# A minibinder against a thioredoxin domain-containing protein

The target was a thioredoxin domain-containing protein, and the binder a helical miniprotein of 70 residues.

Target: MKKIYLIAVFCLAMVSAQAQELKWHNDVKEAIAIGTKENKPLLLFFTGSDWCGWCIRLQKEVLKTPEFTKWAKDNVILVELDYPRSVPQTPEIKQQNYEIQNVLGVQGYPTVYFVKGEKKDEKFNLQALGKTGYVPGGPVAWLEVANGILSQK

Starting binder: SDAELGRRLVDRYVAYFRRNPAAFEAYARNAAEYDGLVQRIADRLSPEERERLLAFWDRFNIDLIDRMDQ

The two are predicted to dock like this:
């Protein structure tokens, strides 16, 4: 009886922790729809998940931290635009990522763009709010830059 | 070999950046710009040369970051 209660409480705690984990979207149209509904900008993370050392360091030191997770839940819709060298992508995602990179002029990695997406009839637009990349100093330093971008008019 | 050259280059830059921490921070802040430059250079090479350059550059940054974190 007692062991069953302890197991159930532990499992519920684990489920709650999993429910707090951030969703990184791969589909920009889907992310725009959510951002519009929640009145949030998009964070577009341009990365090379299997080759980019500075992208991996940014993820480890910032994007996968509790500080970033708490901030991101309230401030942005997260989108990963990956450019892998060893892992296949669907043609649709590969084409999407290529087009968005070109529209925003992204030429190197990591790049983090903050945008507002607007759905207009059958298509959408991205309004650039600002960009950053790797910032030394962990999540506090990185989020200071991010908040500076988001507070601009 | 590319591996031996890479190790020697990493050793040299680790030593330099440990003596000059502000230089390492500047390098880190401009990592995307340097990556973009290397990719543009690679785009002008043969497919084999492009793959070789990018592999070398990618390995250099991974190893540099790992060494600087120690």
């Amino acid at each position: 009886m007692k062991k069953i209660y302890l197991i159930a409480v532990f499992c519920l705690a684990m489920v709650s922790a999993q429910a707090q984990e951030l969703k990184w979207h791969n589909d920009v149209k889907e992310a725009i729809a959510i951002g519009t509904k929640e009145n949030k900008p998009l964070l577009l993370f341009f990365t090379g998940s299997d080759w980019c050392g500075w992208c991996i360091r940014l993820q480890k030191e910032v994007l996968k931290t509790p500080e970033f997770t708490k901030w991101a839940k309230d401030n942005v819709i997260l989108v990963e635009l990956d450019y892998p060298r060893s892992v296949p992508q669907t043609p649709e995602i590969k084409q999407q990522n290529y087009e968005i990179q070109n529209v925003l002029g992204v030429q190197g990695y990591p790049t983090v763009y903050f945008v507002k997406g607007e759905k207009k009839d059958e298509k959408f637009n991205l309004q650039a709010l600002g960009k950053t990349g790797y910032v030394p100093g962990g999540p506090v330093a990185w989020l200071e830059v991010a908040n500076g971008i988001l507070s601009q008019k | 070999s590319d591996a031996e050259l890479g190790r020697r280059l990493v050793d040299r830059y680790v030593a330099y950046f440990r003596r000059n921490p502000a230089a390492f921070e500047a390098y880190a802040r401009n990592a995307a710009e340097y990556d973009g430059l290397v990719q543009r250079i690679a785009d002008r090479l043969s497919p084999e040369e492009r793959e070789r350059l990018l592999a070398f550059w990618d390995r250099f940054n991974i190893d540099l970051i790992d060494r600087m974190d120690q």

The site centred on the target's Trp51 and Trp54, bordered by Arg57, Arg85, the loop from Gln107 to Pro110, Tyr134 and Pro136. The binder faced it with helices 2 and 3. All structures and changes in binding were computed, and none was checked by experiment. Each mutant carried swaps in the binder and was compared with the working design, the best up to that point.

## Around the two tryptophans

The first mutant combined Asp35 to Met, Arg40 to Thr, Asp58 to Glu and Asp69 to Trp, and was predicted to be a large step backward. No reliable placement emerged. Asp35 had hydrogen-bonded to the backbone of target Tyr109 and Arg40 to target Gln107, while Asp58 and Asp69 had formed salt bridges with target Arg85 and Arg57. Disturbing these polar links together was probably too costly.

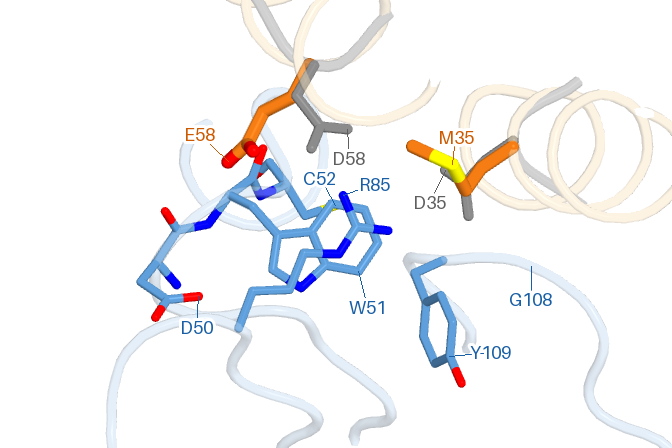
Asp35 to Met and Asp58 to Glu, overlaid on the earlier pose near target Trp51, Arg85 and Tyr109, with old side chains gray, new ones orange and target residues blue. Throughout, dashed lines are the polar contacts of just the one model drawn; a bond that most other predictions lack is treated as absent in the text.

With Phe24 to Glu, Arg29 to Ile, Ala32 to Asn and Ile65 to Phe, predicted binding worsened sharply. Phe24 and Ile65 had flanked target Trp54, Arg29 had rested on target Pro136, and Ala32 had fitted against target Gly108 and Tyr109. The new complex was unresolved, though putting a carboxylate in place of the ring beside the tryptophan was a plausible liability.

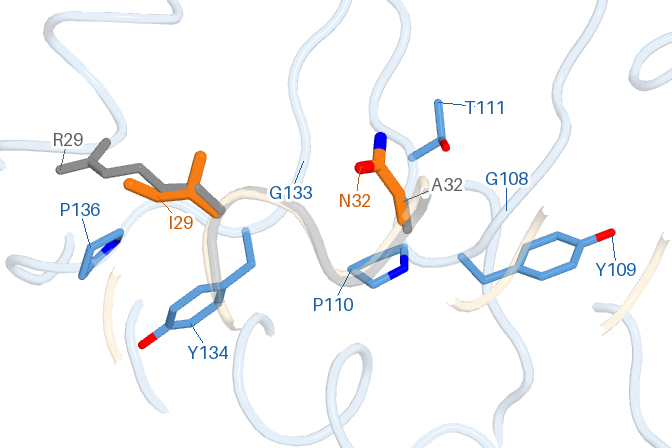
Ala32 to Asn and Arg29 to Ile near target Gly108, Tyr109 and Pro136.

A mutant with Arg40 to Leu, Leu54 to Asp, Asp58 to Ile and Asn61 to Val fell far short in the prediction, again without a trustworthy pose. The binder's Leu54 had lain against target Arg85, and its Asn61 had hydrogen-bonded to target Trp54. The hydrocarbon side chains at 40, 58 and 61 could supply none of the former polar bonds.

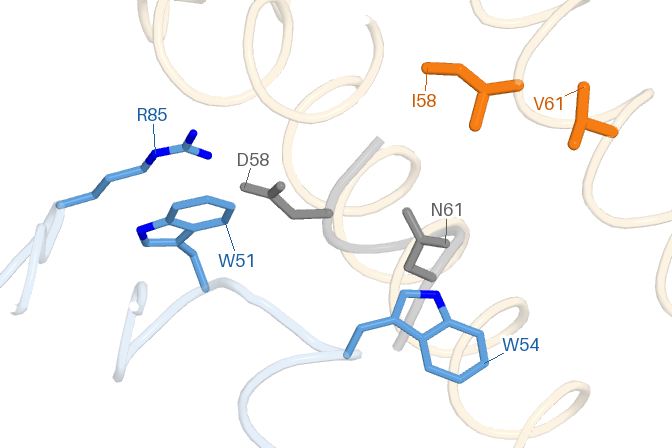
Asn61 to Val and Asp58 to Ile, overlaid on the earlier pose near target Trp51, Trp54 and Arg85.

Under Ala28 to Gly and Ile62 to Arg, predicted engagement of the target intensified, and this mutant became the working design. Gly28 only grazed target Trp54 and Tyr134, where alanine had sat snugly, and Ala32 drew away from target Gly108. Arg62, like isoleucine, brushed target Trp51 and Gly53, but also reached toward target Asp50. Charge attraction may have helped, although the contacts did not clearly explain the gain.

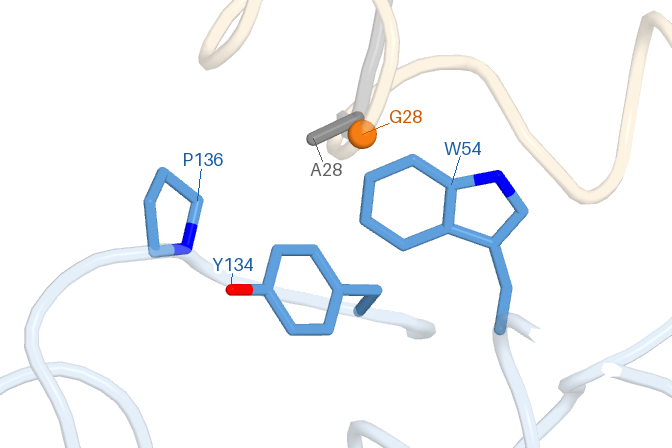
Ala28 to Gly beside target Trp54, Tyr134 and Pro136.

## Where the helices cross the site

Together, Tyr27 to His, Ala32 to Val, Gly36 to Met and Asp58 to Ser made the binder less sticky by prediction. His27 stayed on target Trp54, while Val32 and Met36 added contact with target Gly108 and Gln107, respectively. Ser58 hydrogen-bonded to the backbone of target Trp51 but gave up the salt bridge to target Arg85, a loss the extra packing may not have repaid.

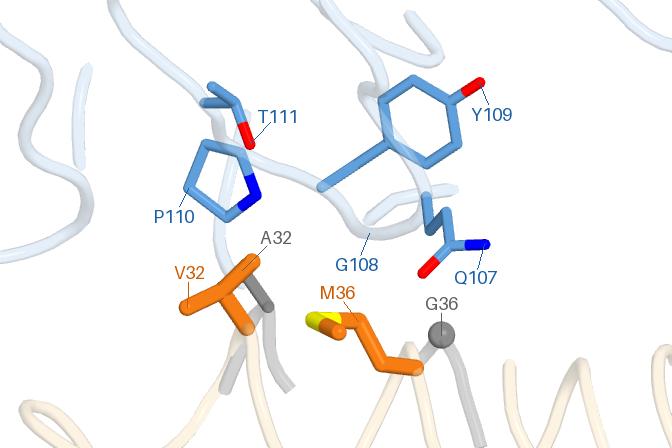
Ala32 to Val and Gly36 to Met along the target loop from Gln107 to Thr111.

Under Gly28 to Arg, Gly36 to Val, Asp58 to Glu and Ile65 to Phe, the modelled interface became much weaker, with no dependable arrangement. Both glycines had skimmed the target, and Ile65 had nestled against target Gly53, Trp54 and Arg57. Since every swap added bulk, crowding was a reasonable suspect.

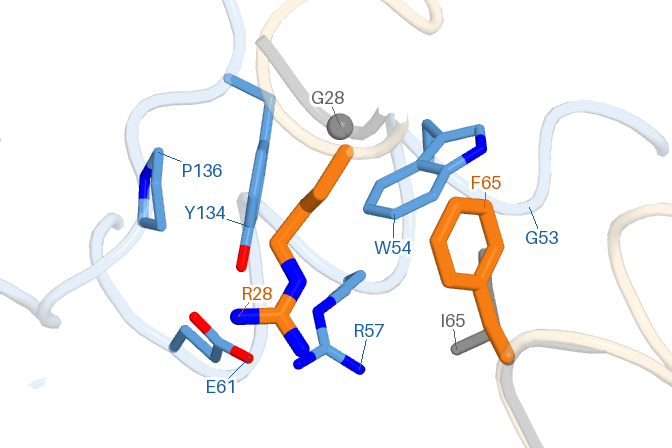
Ile65 to Phe and Gly28 to Arg, overlaid on the earlier pose near target Trp54, Arg57 and Tyr134.

The pair Phe24 to Ala and Ile65 to Leu brought a large predicted regression. Leu65 kept the same target neighbours as isoleucine, whereas Ala24 no longer reached target Trp54. That pointed toward the missing ring, although leucine's different shape could also have mattered.

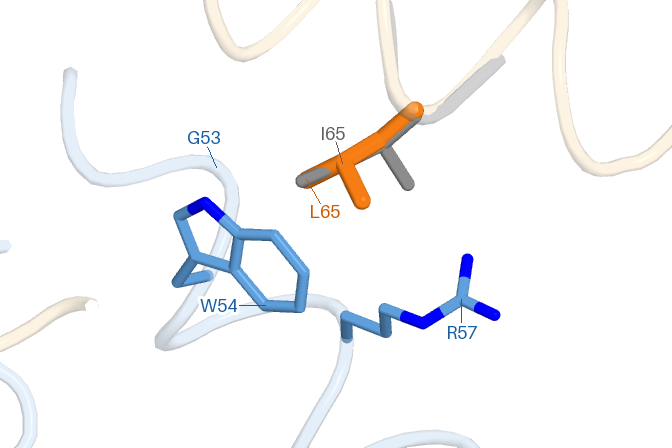
Ile65 to Leu against target Gly53, Trp54 and Arg57.

With Gly36 to Arg alone, predicted binding deteriorated badly and the binder found no convincing position. Glycine had lain close to target Gln107 and Gly108. Methionine had been accommodated there, albeit in a poorer mutant, so arginine's charge may have mattered along with its size.

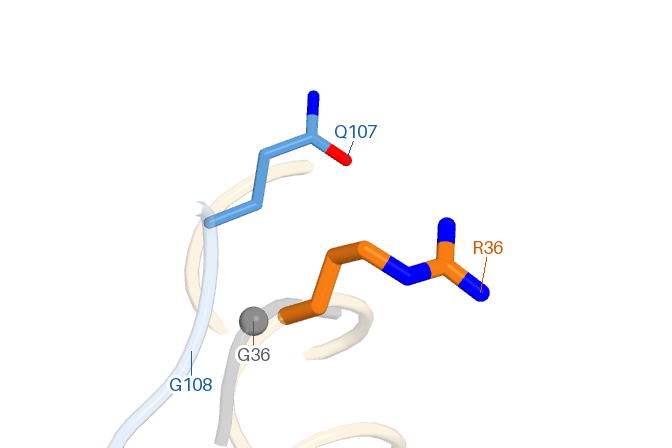
Gly36 to Arg beside target Gln107 and Gly108.

## The polar contacts

The Asp69 to Leu mutant underperformed the working design in the calculation. Leucine still lay against target Arg57, but the salt bridge was gone. Nonpolar contact with an arginine was apparently a poor substitute for pairing with its charge.

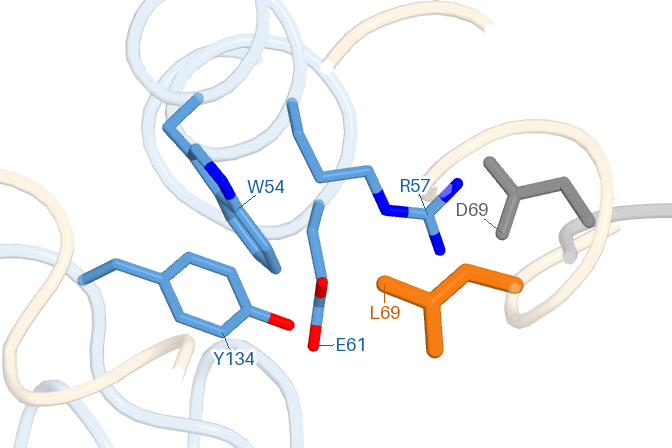
Asp69 to Leu near target Trp54, Arg57 and Glu61.

With Asp35 to Leu, predicted engagement waned steeply. Leucine touched target Trp51 and Tyr109 but could not hydrogen-bond to the latter's backbone. Elsewhere, Ala32 regained target Gly108 and the binder's Leu54 left target Arg85. Covering a backbone polar group without giving it a partner was the likely penalty.

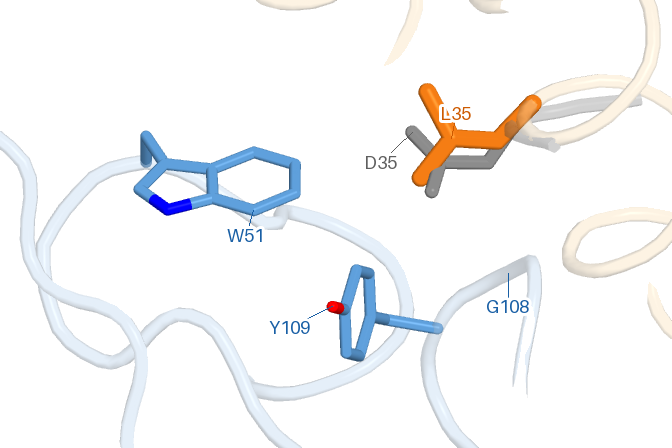
Asp35 to Leu beside target Trp51, Gly108 and Tyr109.

Glu25 to Phe, Arg29 to Lys, Arg40 to Lys and Asp58 to Trp left the binder less adherent in the model. Positions 25 and 29 still met target Pro136, and Lys40 preserved the hydrogen bond to target Gln107. Trp58 lay against target Trp51 and Arg85 without a salt bridge, while the binder's Leu54 lost touch with that arginine. Suspicion again fell on position 58, without proof.

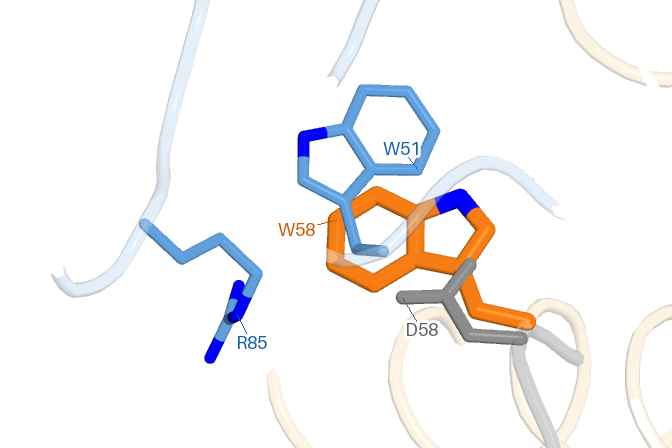
Asp58 to Trp beside target Trp51 and Arg85.

## The face of helix 2

Under Tyr16 to Phe, Gly28 to Ala, Gln39 to Arg and Arg62 to Ile, the predicted interface was about as strong as before, and the working design was kept. Position 16 stayed clear of the target, and Ile62 no longer approached target Asp50. Ala28 restored contact with target Trp54 and Tyr134, and Arg39 leaned on target Trp51 and Tyr109, which glutamine had only brushed. These gains may have been offset as Ala32 left target Tyr109 and the binder's Leu54 left target Arg85.

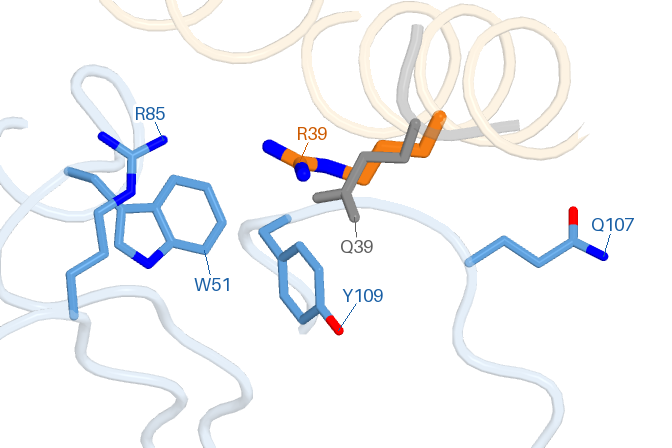
Gln39 to Arg near target Trp51, Arg85 and Tyr109.

Tyr16 to Phe and Gly28 to Ala, this time with Phe24 to Tyr and Phe56 to Leu, gave a severe predicted setback. Tyr24 and Ala28 both met target Trp54, and positions 16 and 56 had no lasting target contact, so the contacts left the drop unexplained. Because the preceding mutant had tolerated the first two swaps, the new hydroxyl at 24 or altered internal packing at 56 seemed likelier causes.

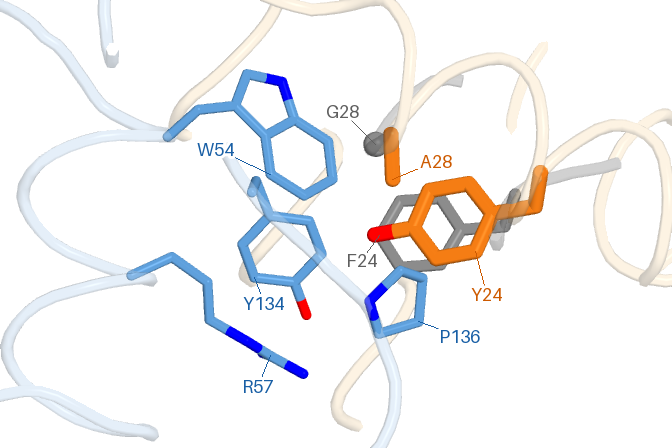
Gly28 to Ala and Phe24 to Tyr near target Trp54 and Tyr134.

With Asp35 to Ile, predicted binding fell markedly. Like leucine, isoleucine touched target Trp51 and Tyr109 but forfeited the backbone hydrogen bond, and this time the binder shifted on the target. Failure with both hydrocarbon shapes suggested that the missing polar group was responsible.

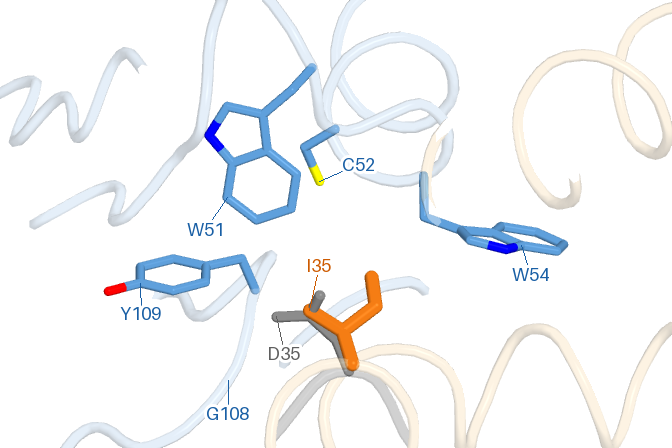
Asp35 to Ile near target Trp51, Trp54 and Tyr109.

A mutant with Asp11 to Ala, Ala15 to Pro, Asp35 to Gln and Arg67 to Glu was predicted to outperform the working design, and replaced it. Gln35 retained both the contact with target Trp51 and the hydrogen bond to the backbone of target Tyr109, showing that this bond needed no charge in the model. Ala32 gained target Pro110, while Arg40 let go of target Gln107. The other swaps lay outside the interface, and none of the four could be credited alone.

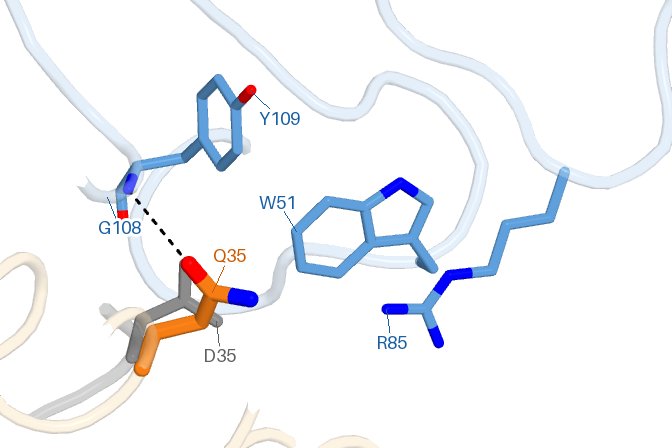
Asp35 to Gln near target Trp51, Gly108 and Tyr109.

## Helix 3 and the margins of the interface

Under Ile65 to Tyr, predicted engagement dropped drastically, and no credible complex was found. Isoleucine had fitted against target Gly53, Trp54 and Arg57. A rigid aromatic ring probably overfilled that space, consistent with both earlier mutants carrying Phe65.

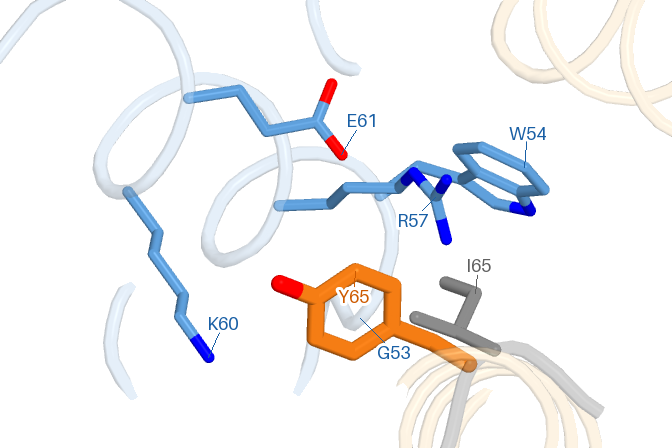
Ile65 to Tyr beside target Gly53, Trp54 and Arg57.

Tyr13 to Phe, Gln35 to Asp, Glu49 to Gln and Arg62 to Ile made the binder neither appreciably more nor less sticky by prediction, so they were not kept. Asp35 maintained the backbone hydrogen bond, Arg40 recovered target Gln107, and Ala32 lost target Pro110. Ile62 made only glancing contact, and positions 13 and 49 made no steady contact. Aspartate and glutamine thus both seemed serviceable at 35.

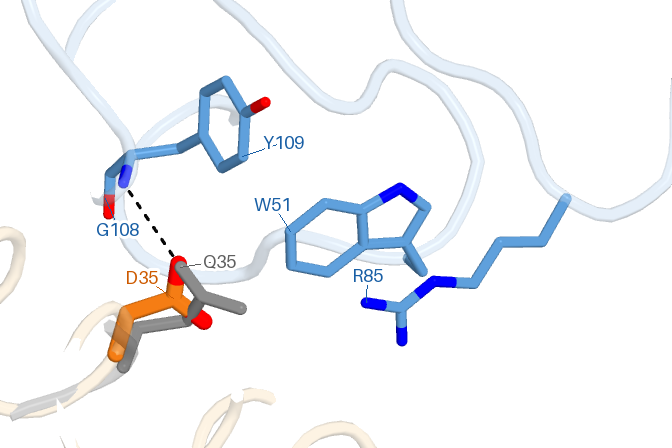
Gln35 to Asp near target Trp51, Gly108 and Tyr109.

Under Glu4 to Ala, Glu25 to Arg, Gly28 to Ala and Leu54 to Phe, the computed interface weakened greatly. Position 4 lay away from the target, Arg25 still met target Pro136, Phe54 still met target Arg85, and Ala28 touched target Trp54 and Tyr134 more fully. Nothing in these contacts accounted for the decline.

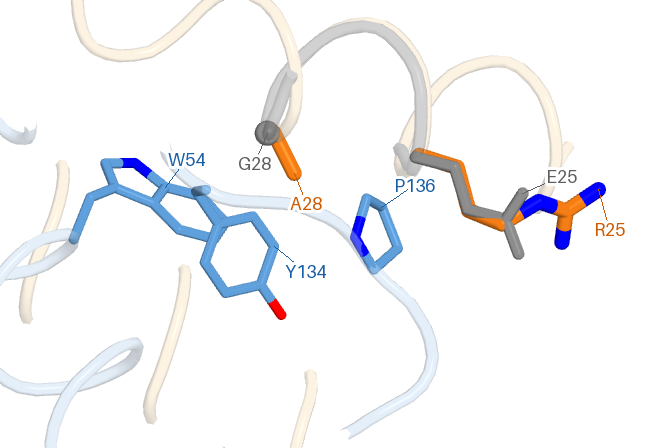
Gly28 to Ala and Glu25 to Arg near target Trp54, Tyr134 and Pro136.

Glu49 to Arg was a predicted improvement and was carried forward. Neither side chain made steady contact with the target, so any benefit was presumably indirect, perhaps through the binder's overall charge or the stability of helix 3.

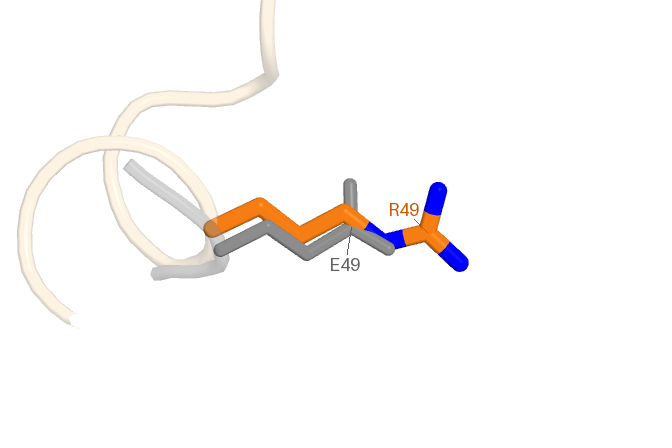
Glu49 to Arg, with no target residue near enough to be drawn.

## The resulting interface

That mutant was the best overall, predicted to bind far better than the starting design and with a confidently modelled interface. It carried Asp11 to Ala, Ala15 to Pro, Ala28 to Gly, Asp35 to Gln, Glu49 to Arg, Ile62 to Arg and Arg67 to Glu.

Final binder: SDAELGRRLVARYVPYFRRNPAAFEAYGRNAAEYQGLVQRIADRLSPERRERLLAFWDRFNRDLIDEMDQ

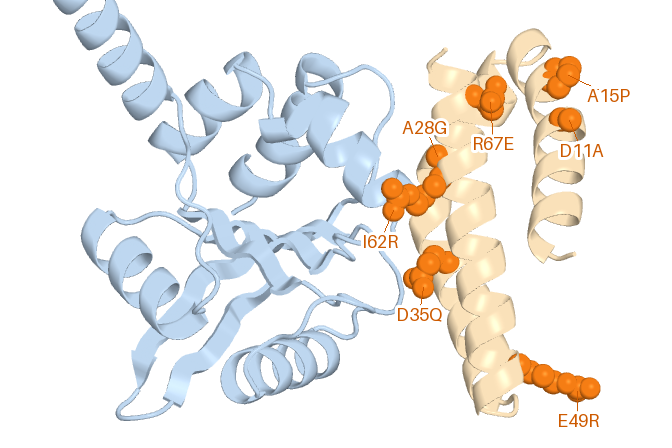
The final complex, with the target pale blue, the binder pale orange and side chains that differ from the start as orange spheres.

The predictions favored a close, largely nonpolar collar around target Trp54, built from the binder's Phe24, Tyr27, Ala31 and Ile65, with Asn61 adding a hydrogen bond. Small residues at binder positions 28, 32 and 36 suited the close approach of helix 2, while Glu25 and Arg29 rested on target Pro136.

They also favored specific polar partners. Position 35 needed a side chain, such as aspartate or glutamine, able to hydrogen-bond to the backbone of target Tyr109 while lying against target Trp51. Asp69 suited target Arg57, despite the nearby like charge of target Glu61. Asp58 paired with target Arg85, joined in the final model by the binder's Gln39 and Leu54, although its importance was never tested alone. The bond from Arg40 to target Gln107 appeared dispensable.

The clearest predicted liabilities were hydrocarbon side chains at 35 or 69, arginine at 36 and an aromatic ring at 65. Mutants that replaced Phe24 or Asp58 also consistently fared worse. The models favored preserving the close fit and the key polar bonds over adding bulk, while leaving room for gains outside the interface.